Scientist: Which surface does the binder cover on this target, a bacterial Tyr recombinase domain-containing protein?

Target: MLEQSEVVALLANLSPRDRLLVLTGLTFGTRISETLSFTFGAVEGRYVHIASAKGSDNVSFEVPARYHADVEALRVLYLDQGREVTASTPLFLSRKGDNKAITRQQASEVITAACARLGIDGKVNSHSARKTFVTRIYAMTGKDIAETKKYSRHKSLANLDYYIGTTDDLSLVARLDWT

Starting binder: QKKEKKEKKEKYLKYLEDLLEKFKKILRRYERRLRKYGSKGGDKKKLKKRIRQIKKIIKRMKKFIERLKNQ

Folding the sequences together gives this model.
Amino acid sequence: MLEQSEVVALLANLSPRDRLLVLTGLTFGTRISETLSFTFGAVEGRYVHIASAKGSDNVSFEVPARYHADVEALRVLYLDQGREVTASTPLFLSRKGDNKAITRQQASEVITAACARLGIDGKVNSHSARKTFVTRIYAMTGKDIAETKKYSRHKSLANLDYYIGTTDDLSLVARLDWT
Amino acid sequence: QKKEKKEKKEKYLKYLEDLLEKFKKILRRYERRLRKYGSKGGDKKKLKKRIRQIKKIIKRMKKFIERLKNQ
């Protein structure tokens, strides 16, 4: 999970492609495989539709204007490289010029290398953006795990145990009032 | 309502304006290429298409920057 200062540092110090790679997981809670399946066409409209092959529900999110701005920055970069960019073009192209998406291994290496350069905790990996998304949503809902599940796309509340903290004081029993 | 929120907005606007200048620079380079390579149909057509795409992106970015300044 990434702290706010680490998110800011990471996004400020990445290429347009790698910035958007991290930003996608932070914005939509996508797993790395889902992120890598994104095309320009999938994100150019008002909504993005995220389908999962297993273990998750489908979701549609309104695409923030700030996300669209970063997509357009990447589009201009690819056009300047002489690439053709169509609705079916993957967002996260390899540097080889074959218009193929980078692999999960390559994406993980990009994230790990960036974190190492910036002195960010060495436990940061390809799942950290999604974990940060879910943690942030959980806090924003006032620790409402059922509401959080709608955003995280987990099929079961049990799968959210990682994000649930236990309270040390359990003091609510003292606040019960049967009068 | 803190100076921190105003500073974040100004920093983001600077980021966007820097992107816009980069896009304009790329556009000027492509426009120079178009003038130089006049009559080759295929190459000229591809160059015109890219110029149109970049102009459209610049227009959208200008609108977005303007809206953000007015918030």

Colleague: Mostly one helical face. The target's Ala69, Ala73, Val76 and Leu79 form a nonpolar strip, bordered by charged residues including Arg19, Arg66, Asp70, Glu72 and Asp80. The binder lays two helices along it. All the structures and outcomes we discuss are computed predictions, not measurements.

Scientist: What does the binder mutation Ile54Gln do?

Colleague: It is predicted to be very harmful. Ile54, on the second helix, only grazes the target's Leu79, and the mutant has no reliable pose. So small a contact doesn't explain the loss, and the starting binder remains the working design.

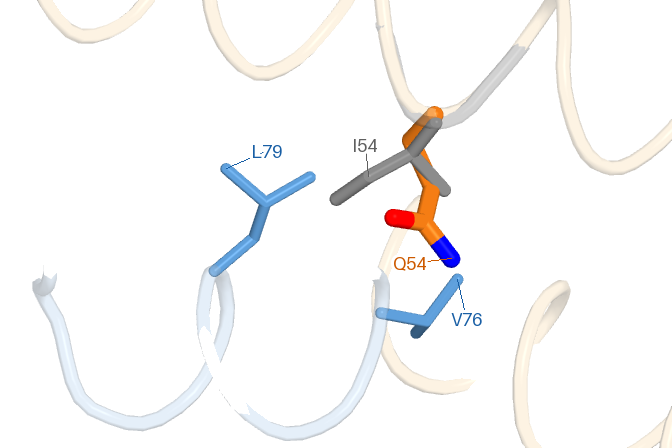
Ile54Gln overlaid on the earlier pose near target Val76 and Leu79, with the old side chain gray, the new one orange and target residues blue. These views use one predicted model apiece and draw its polar contacts as dashes; the text follows the consensus of the predictions, so the two can differ.

Scientist: And Ile26Val/Phe64Leu?

Colleague: Predicted binding is improved, so this becomes the working design. On the first helix, residue 26 shifts from the target's Asp80 to Val76, a better match for a hydrocarbon. On the second, Leu64 keeps only Ala65 of the phenylalanine's partners, Ala65, Arg66 and Ala69. The binder's Tyr15 gains packing against Arg66 and Asp70, and its Leu19 against Ala69. Smaller side chains may let the helices settle, though neither mutation can be credited alone.

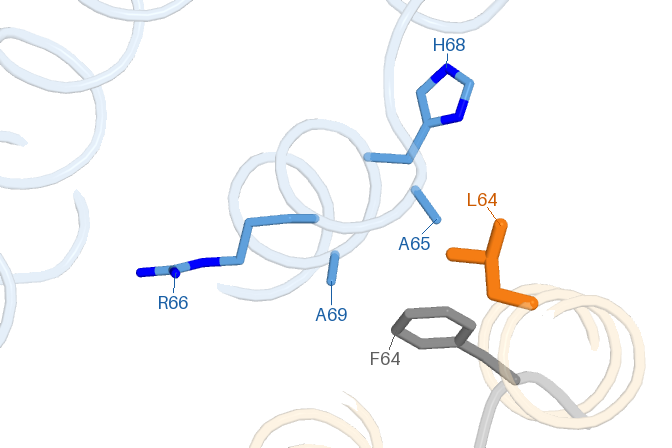
Phe64Leu with target Ala65, Arg66, His68 and Ala69.

Scientist: What about Arg29Trp/Gln53Phe?

Colleague: That pair is predicted to be very harmful. Arg29 forms a salt bridge with the target's Asp80, and Gln53 rests against its Leu79. The mutant cannot be placed with confidence. Tryptophan cannot supply the positive charge, and either ring might crowd the interface.

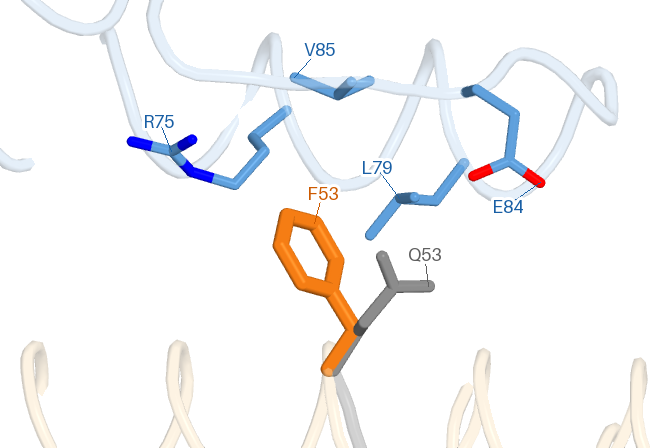
Gln53Phe overlaid on the earlier pose near target Arg75, Leu79, Glu84 and Val85.

Scientist: How does Lys11Ala fare?

Colleague: Predicted binding is reduced. Neither side chain makes a lasting contact with the target from this first-helix position, so the contacts offer no explanation. Lys11 stays.

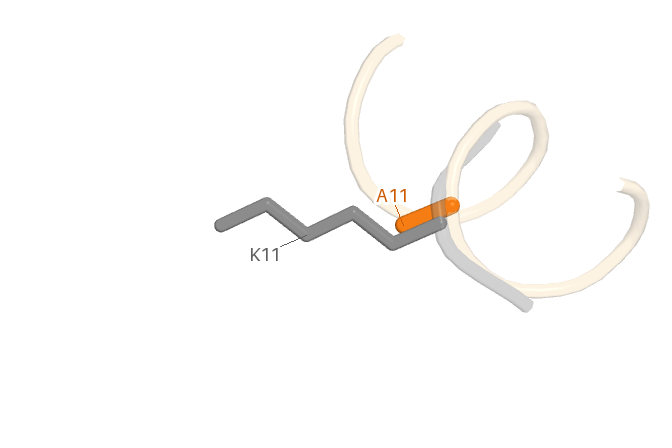
Lys11Ala, with no target residue close enough to draw.

Scientist: And Tyr30Trp/Gln53Ala?

Colleague: This mutant is predicted to be harmful. Like the tyrosine, Trp30 lies against the target's Asp80 and hydrogen-bonds to it, and it also reaches Leu79. Ala53, however, only brushes Leu79. The binder's Ile54 gains Val76 while its Ile57 loses Arg75. The larger ring may not make up for the packing lost nearby.

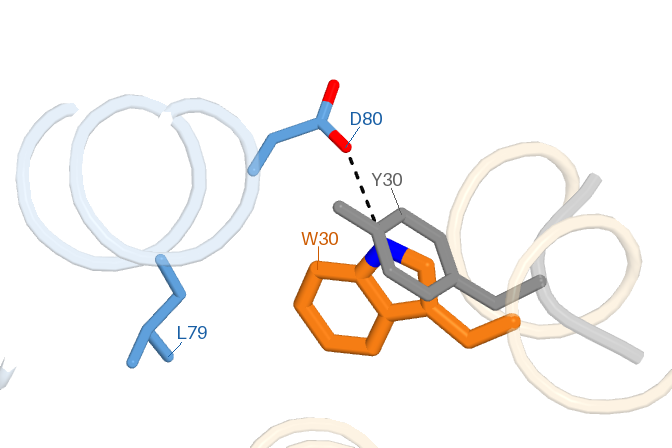
Tyr30Trp with target Leu79 and Asp80.

Scientist: What happens with Leu19Arg/Leu64Arg?

Colleague: Predicted binding is sharply reduced. The binder's Leu19 covers the target's Ala69 and Ala73. Its replacement keeps only Ala73 and brings a positive charge close to the target's own Arg19, which loses its hydrogen bond to the binder's Tyr15. Residue 64 moves from Ala65 to His68. Charge repulsion is a plausible cause, though both mutations also remove nonpolar side chains.

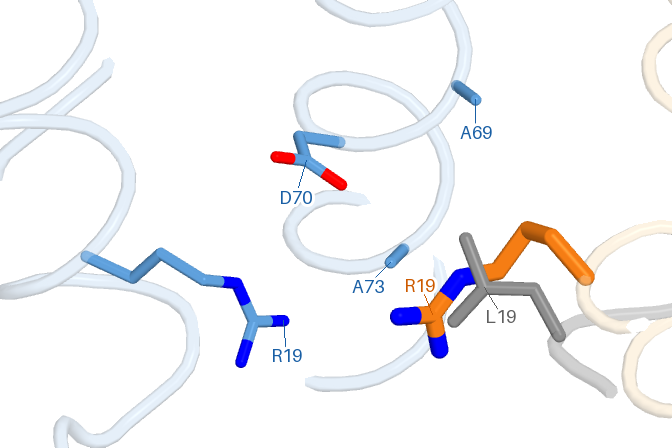
Binder Leu19Arg with target Arg19, Ala69, Asp70 and Ala73.

Scientist: And Arg29Ile/Ile54Val?

Colleague: Together they are predicted to be very harmful, and no dependable pose emerges. Isoleucine cannot replace the salt bridge to the target's Asp80, while valine shortens a side chain that hardly reaches Leu79. Both mutants that remove Arg29 fare badly, which suggests its charge matters, but each carries a second mutation.

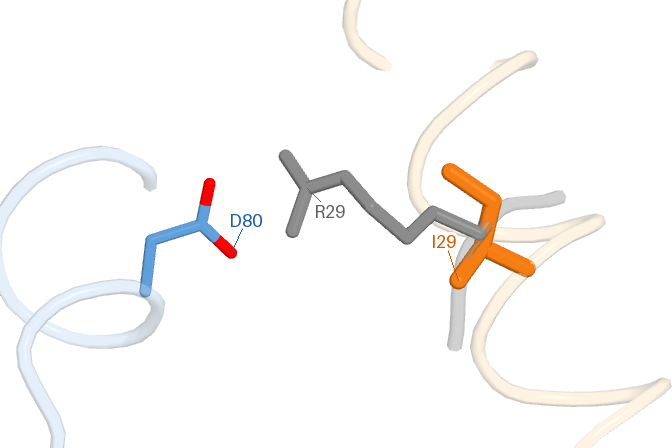
Arg29Ile with target Asp80.

Scientist: What does Tyr15Glu/Tyr30Asp do?

Colleague: Predicted binding is greatly reduced. Tyr15 hydrogen-bonds to the target's Arg19 and Asp70 and lies against Arg66 and Asp70, whereas Glu15 holds no steady contact. Tyr30 hydrogen-bonds to Asp80, whereas Asp30 puts a like charge beside it. Tyrosine probably suits these spots because it offers a flat surface and a hydrogen-bond donor without negative charge.

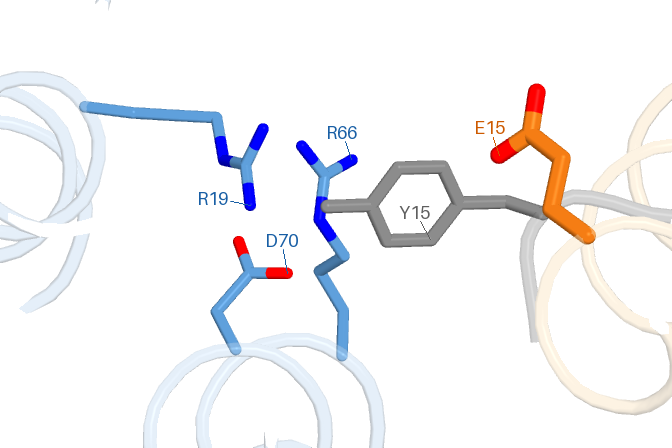
Tyr15Glu with target Arg19, Arg66 and Asp70.

Scientist: How about Arg50Glu/Ile54Val?

Colleague: It is predicted to be very harmful, leaving the pose uncertain. Arg50, on the second helix, hydrogen-bonds to the backbone of the target's Leu79 and rests on Leu79 and Gly82. Glutamate cannot donate that bond and may be repelled by the nearby Asp80 and Glu84. The valine could also contribute.

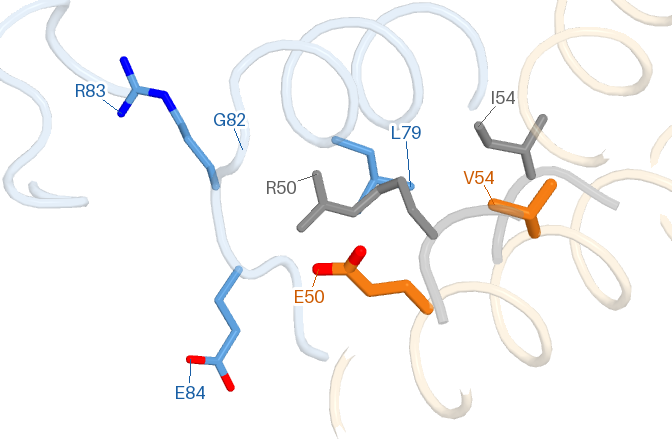
Arg50Glu/Ile54Val with target Leu79, Gly82, Arg83 and Glu84.

Scientist: What does Ile54Gln do in the current working design?

Colleague: Here it is predicted to be helpful, and it is carried forward. Residue 54 goes from grazing the target's Leu79 to grazing Val76. The binder's Arg50 gains a salt bridge to Asp80 and its Leu16 gains Ala69, while its Val26 loses Val76 and its Lys49 loses a salt bridge to Glu84. The benefit may come from that rearrangement. Since the same mutation is predicted to be very harmful in the starting binder, its effect appears to depend on Ile26Val/Phe64Leu.

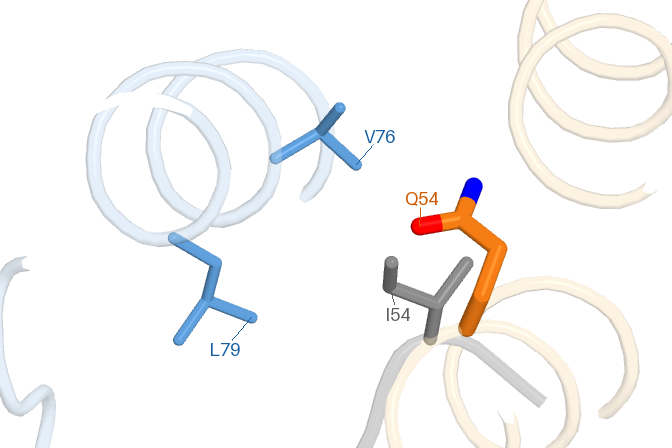
Ile54Gln with target Val76 and Leu79.

Scientist: And Tyr12Arg/Leu64Phe?

Colleague: Predicted binding is strongly reduced, with no trustworthy pose. Tyr12, on the first helix, leans on the target's Arg66, which could repel an arginine. Leu64 by now touches Ala65, His68 and Ala69, and the original phenylalanine may no longer fit as well. The two effects can't be separated.

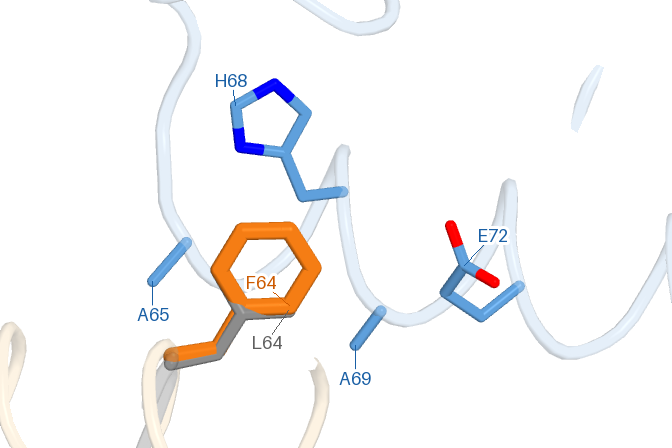
Leu64Phe overlaid on the earlier pose near target Ala65, His68, Ala69 and Glu72.

Scientist: What about Tyr12Leu/Lys48Glu?

Colleague: The pair is predicted to be helpful, and both join the working design. Leu12 lies against the target's Arg66 just as tyrosine does, so a ring seems unnecessary there. Residue 48, on the second helix, has no steady target contact before or after. The contacts don't explain the gain, although a long-range effect of the charge reversal is possible.

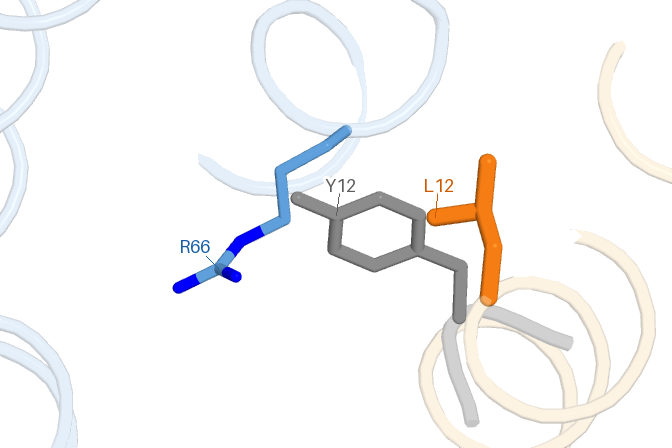
Tyr12Leu with target Arg66.

Scientist: How does Leu16His/Arg50Gln fare?

Colleague: It is predicted to be very harmful, and the binder has no convincing placement. Leu16 lightly touches the target's Ala65 and Ala69, nonpolar neighbors that offer histidine little. Arg50 rests on Leu79 and pairs with Asp80, a salt bridge that neutral glutamine cannot make. Either change could be responsible.

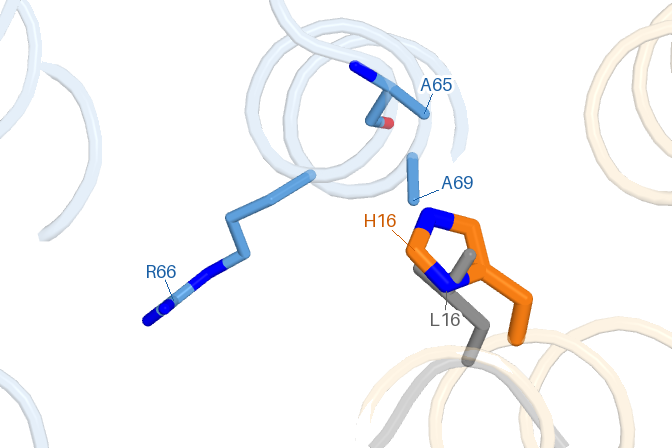
Leu16His with target Ala65, Arg66 and Ala69.

Scientist: And Leu19Gly/Arg50Phe?

Colleague: Predicted binding is much reduced, and the binder adopts a different pose. Gly19 ends up just touching the target's Ala12 and Asn13. Phe50, far from the arginine's partners Leu79 and Asp80, takes over the Ala69 and Ala73 patch that Leu19 covers in the working design. Losing both a nonpolar anchor and a salt bridge probably undoes the original alignment.

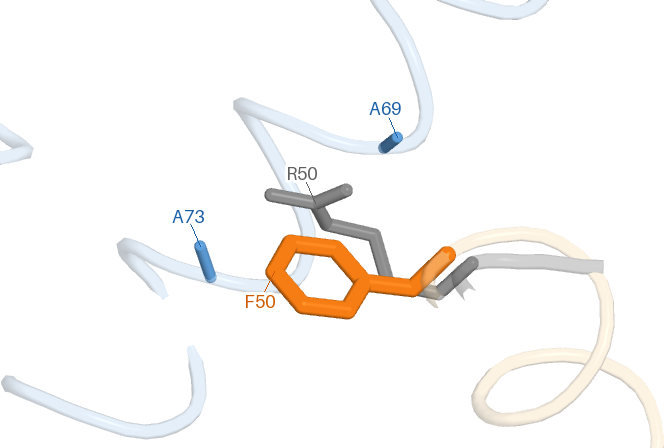
Arg50Phe, with the old binder overlaid on the new pose, near target Ala69 and Ala73.

Scientist: What does Leu12Tyr/Ile57Leu do?

Colleague: That combination is predicted to be very harmful, with no reliable pose. Residue 12, beside the target's Arg66, returns to a tyrosine that earlier working designs accommodate. Ile57, on the second helix, fits against Glu72, Arg75 and Val76. Leucine's different branching may spoil that fit, but this mutant doesn't isolate it.

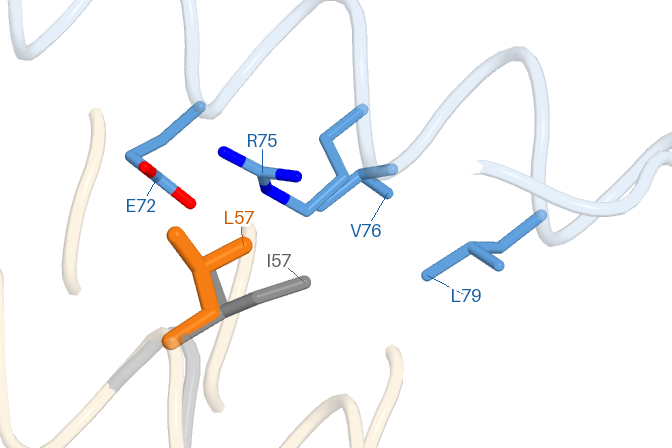
Ile57Leu overlaid on the earlier pose near target Glu72, Arg75, Val76 and Leu79.

Scientist: And Met61Arg?

Colleague: Predicted binding is severely reduced. Met61, on the second helix, lies against the target's Ala69 and Glu72, and the mutant cannot be confidently positioned. Arginine might seem a good partner for Glu72, but burying its charge against Ala69 probably costs more than any pairing returns.

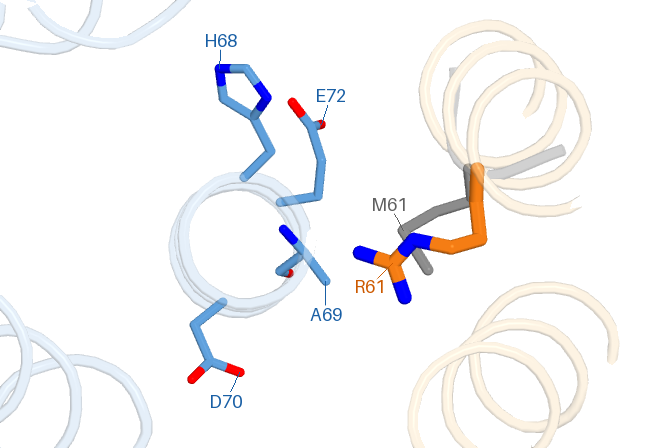
Met61Arg overlaid on the earlier pose near target His68, Ala69, Asp70 and Glu72.

Scientist: Which design comes out best overall?

Colleague: The one carrying Tyr12Leu/Ile26Val/Lys48Glu/Ile54Gln/Phe64Leu. Its predicted binding is greatly improved over the start, and its interface is modelled with confidence.

Final binder: QKKEKKEKKEKLLKYLEDLLEKFKKVLRRYERRLRKYGSKGGDKKKLEKRIRQQKKIIKRMKKLIERLKNQ

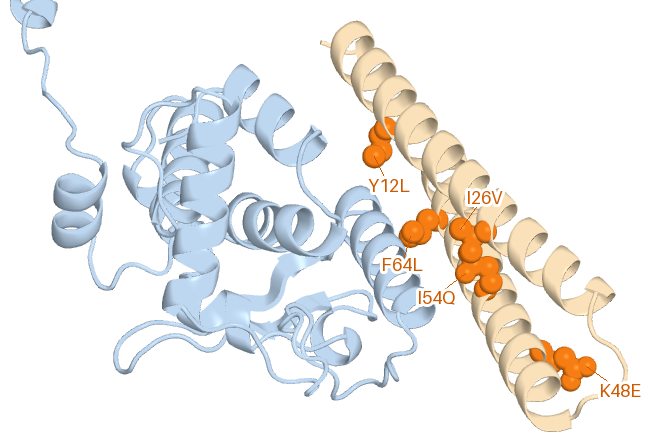
The whole final complex, with the target pale blue, the binder pale orange and side chains that differ from the start as orange spheres.

Scientist: So what does this target want from a binder?

Colleague: The predictions favor a nonpolar center. The binder's Leu19, Phe23, Ile57 and Met61 cover the target's Ala69, Ala73 and Val76, while Leu12 rests on Arg66, Leu64 on Ala65 and His68, and Gln53 on Leu79.

Around that center, they favor hydrogen-bond donors and complementary charges. The binder's Tyr15 bonds to the target's Arg66 and Asp70, its Arg29, Tyr30 and Arg50 converge on Asp80, and its Arg60 pairs with Glu72, despite Arg75 nearby.

They disfavor arginine at binder position 61 and alanine at 11. With less certainty, because the mutations come in pairs, they also disfavor positive charge at 12 or 19, acids at 15, 30 or 50, and losing either arginine beside the target's Asp80. At position 54, they favor glutamine only once Val26 and Leu64 are in place.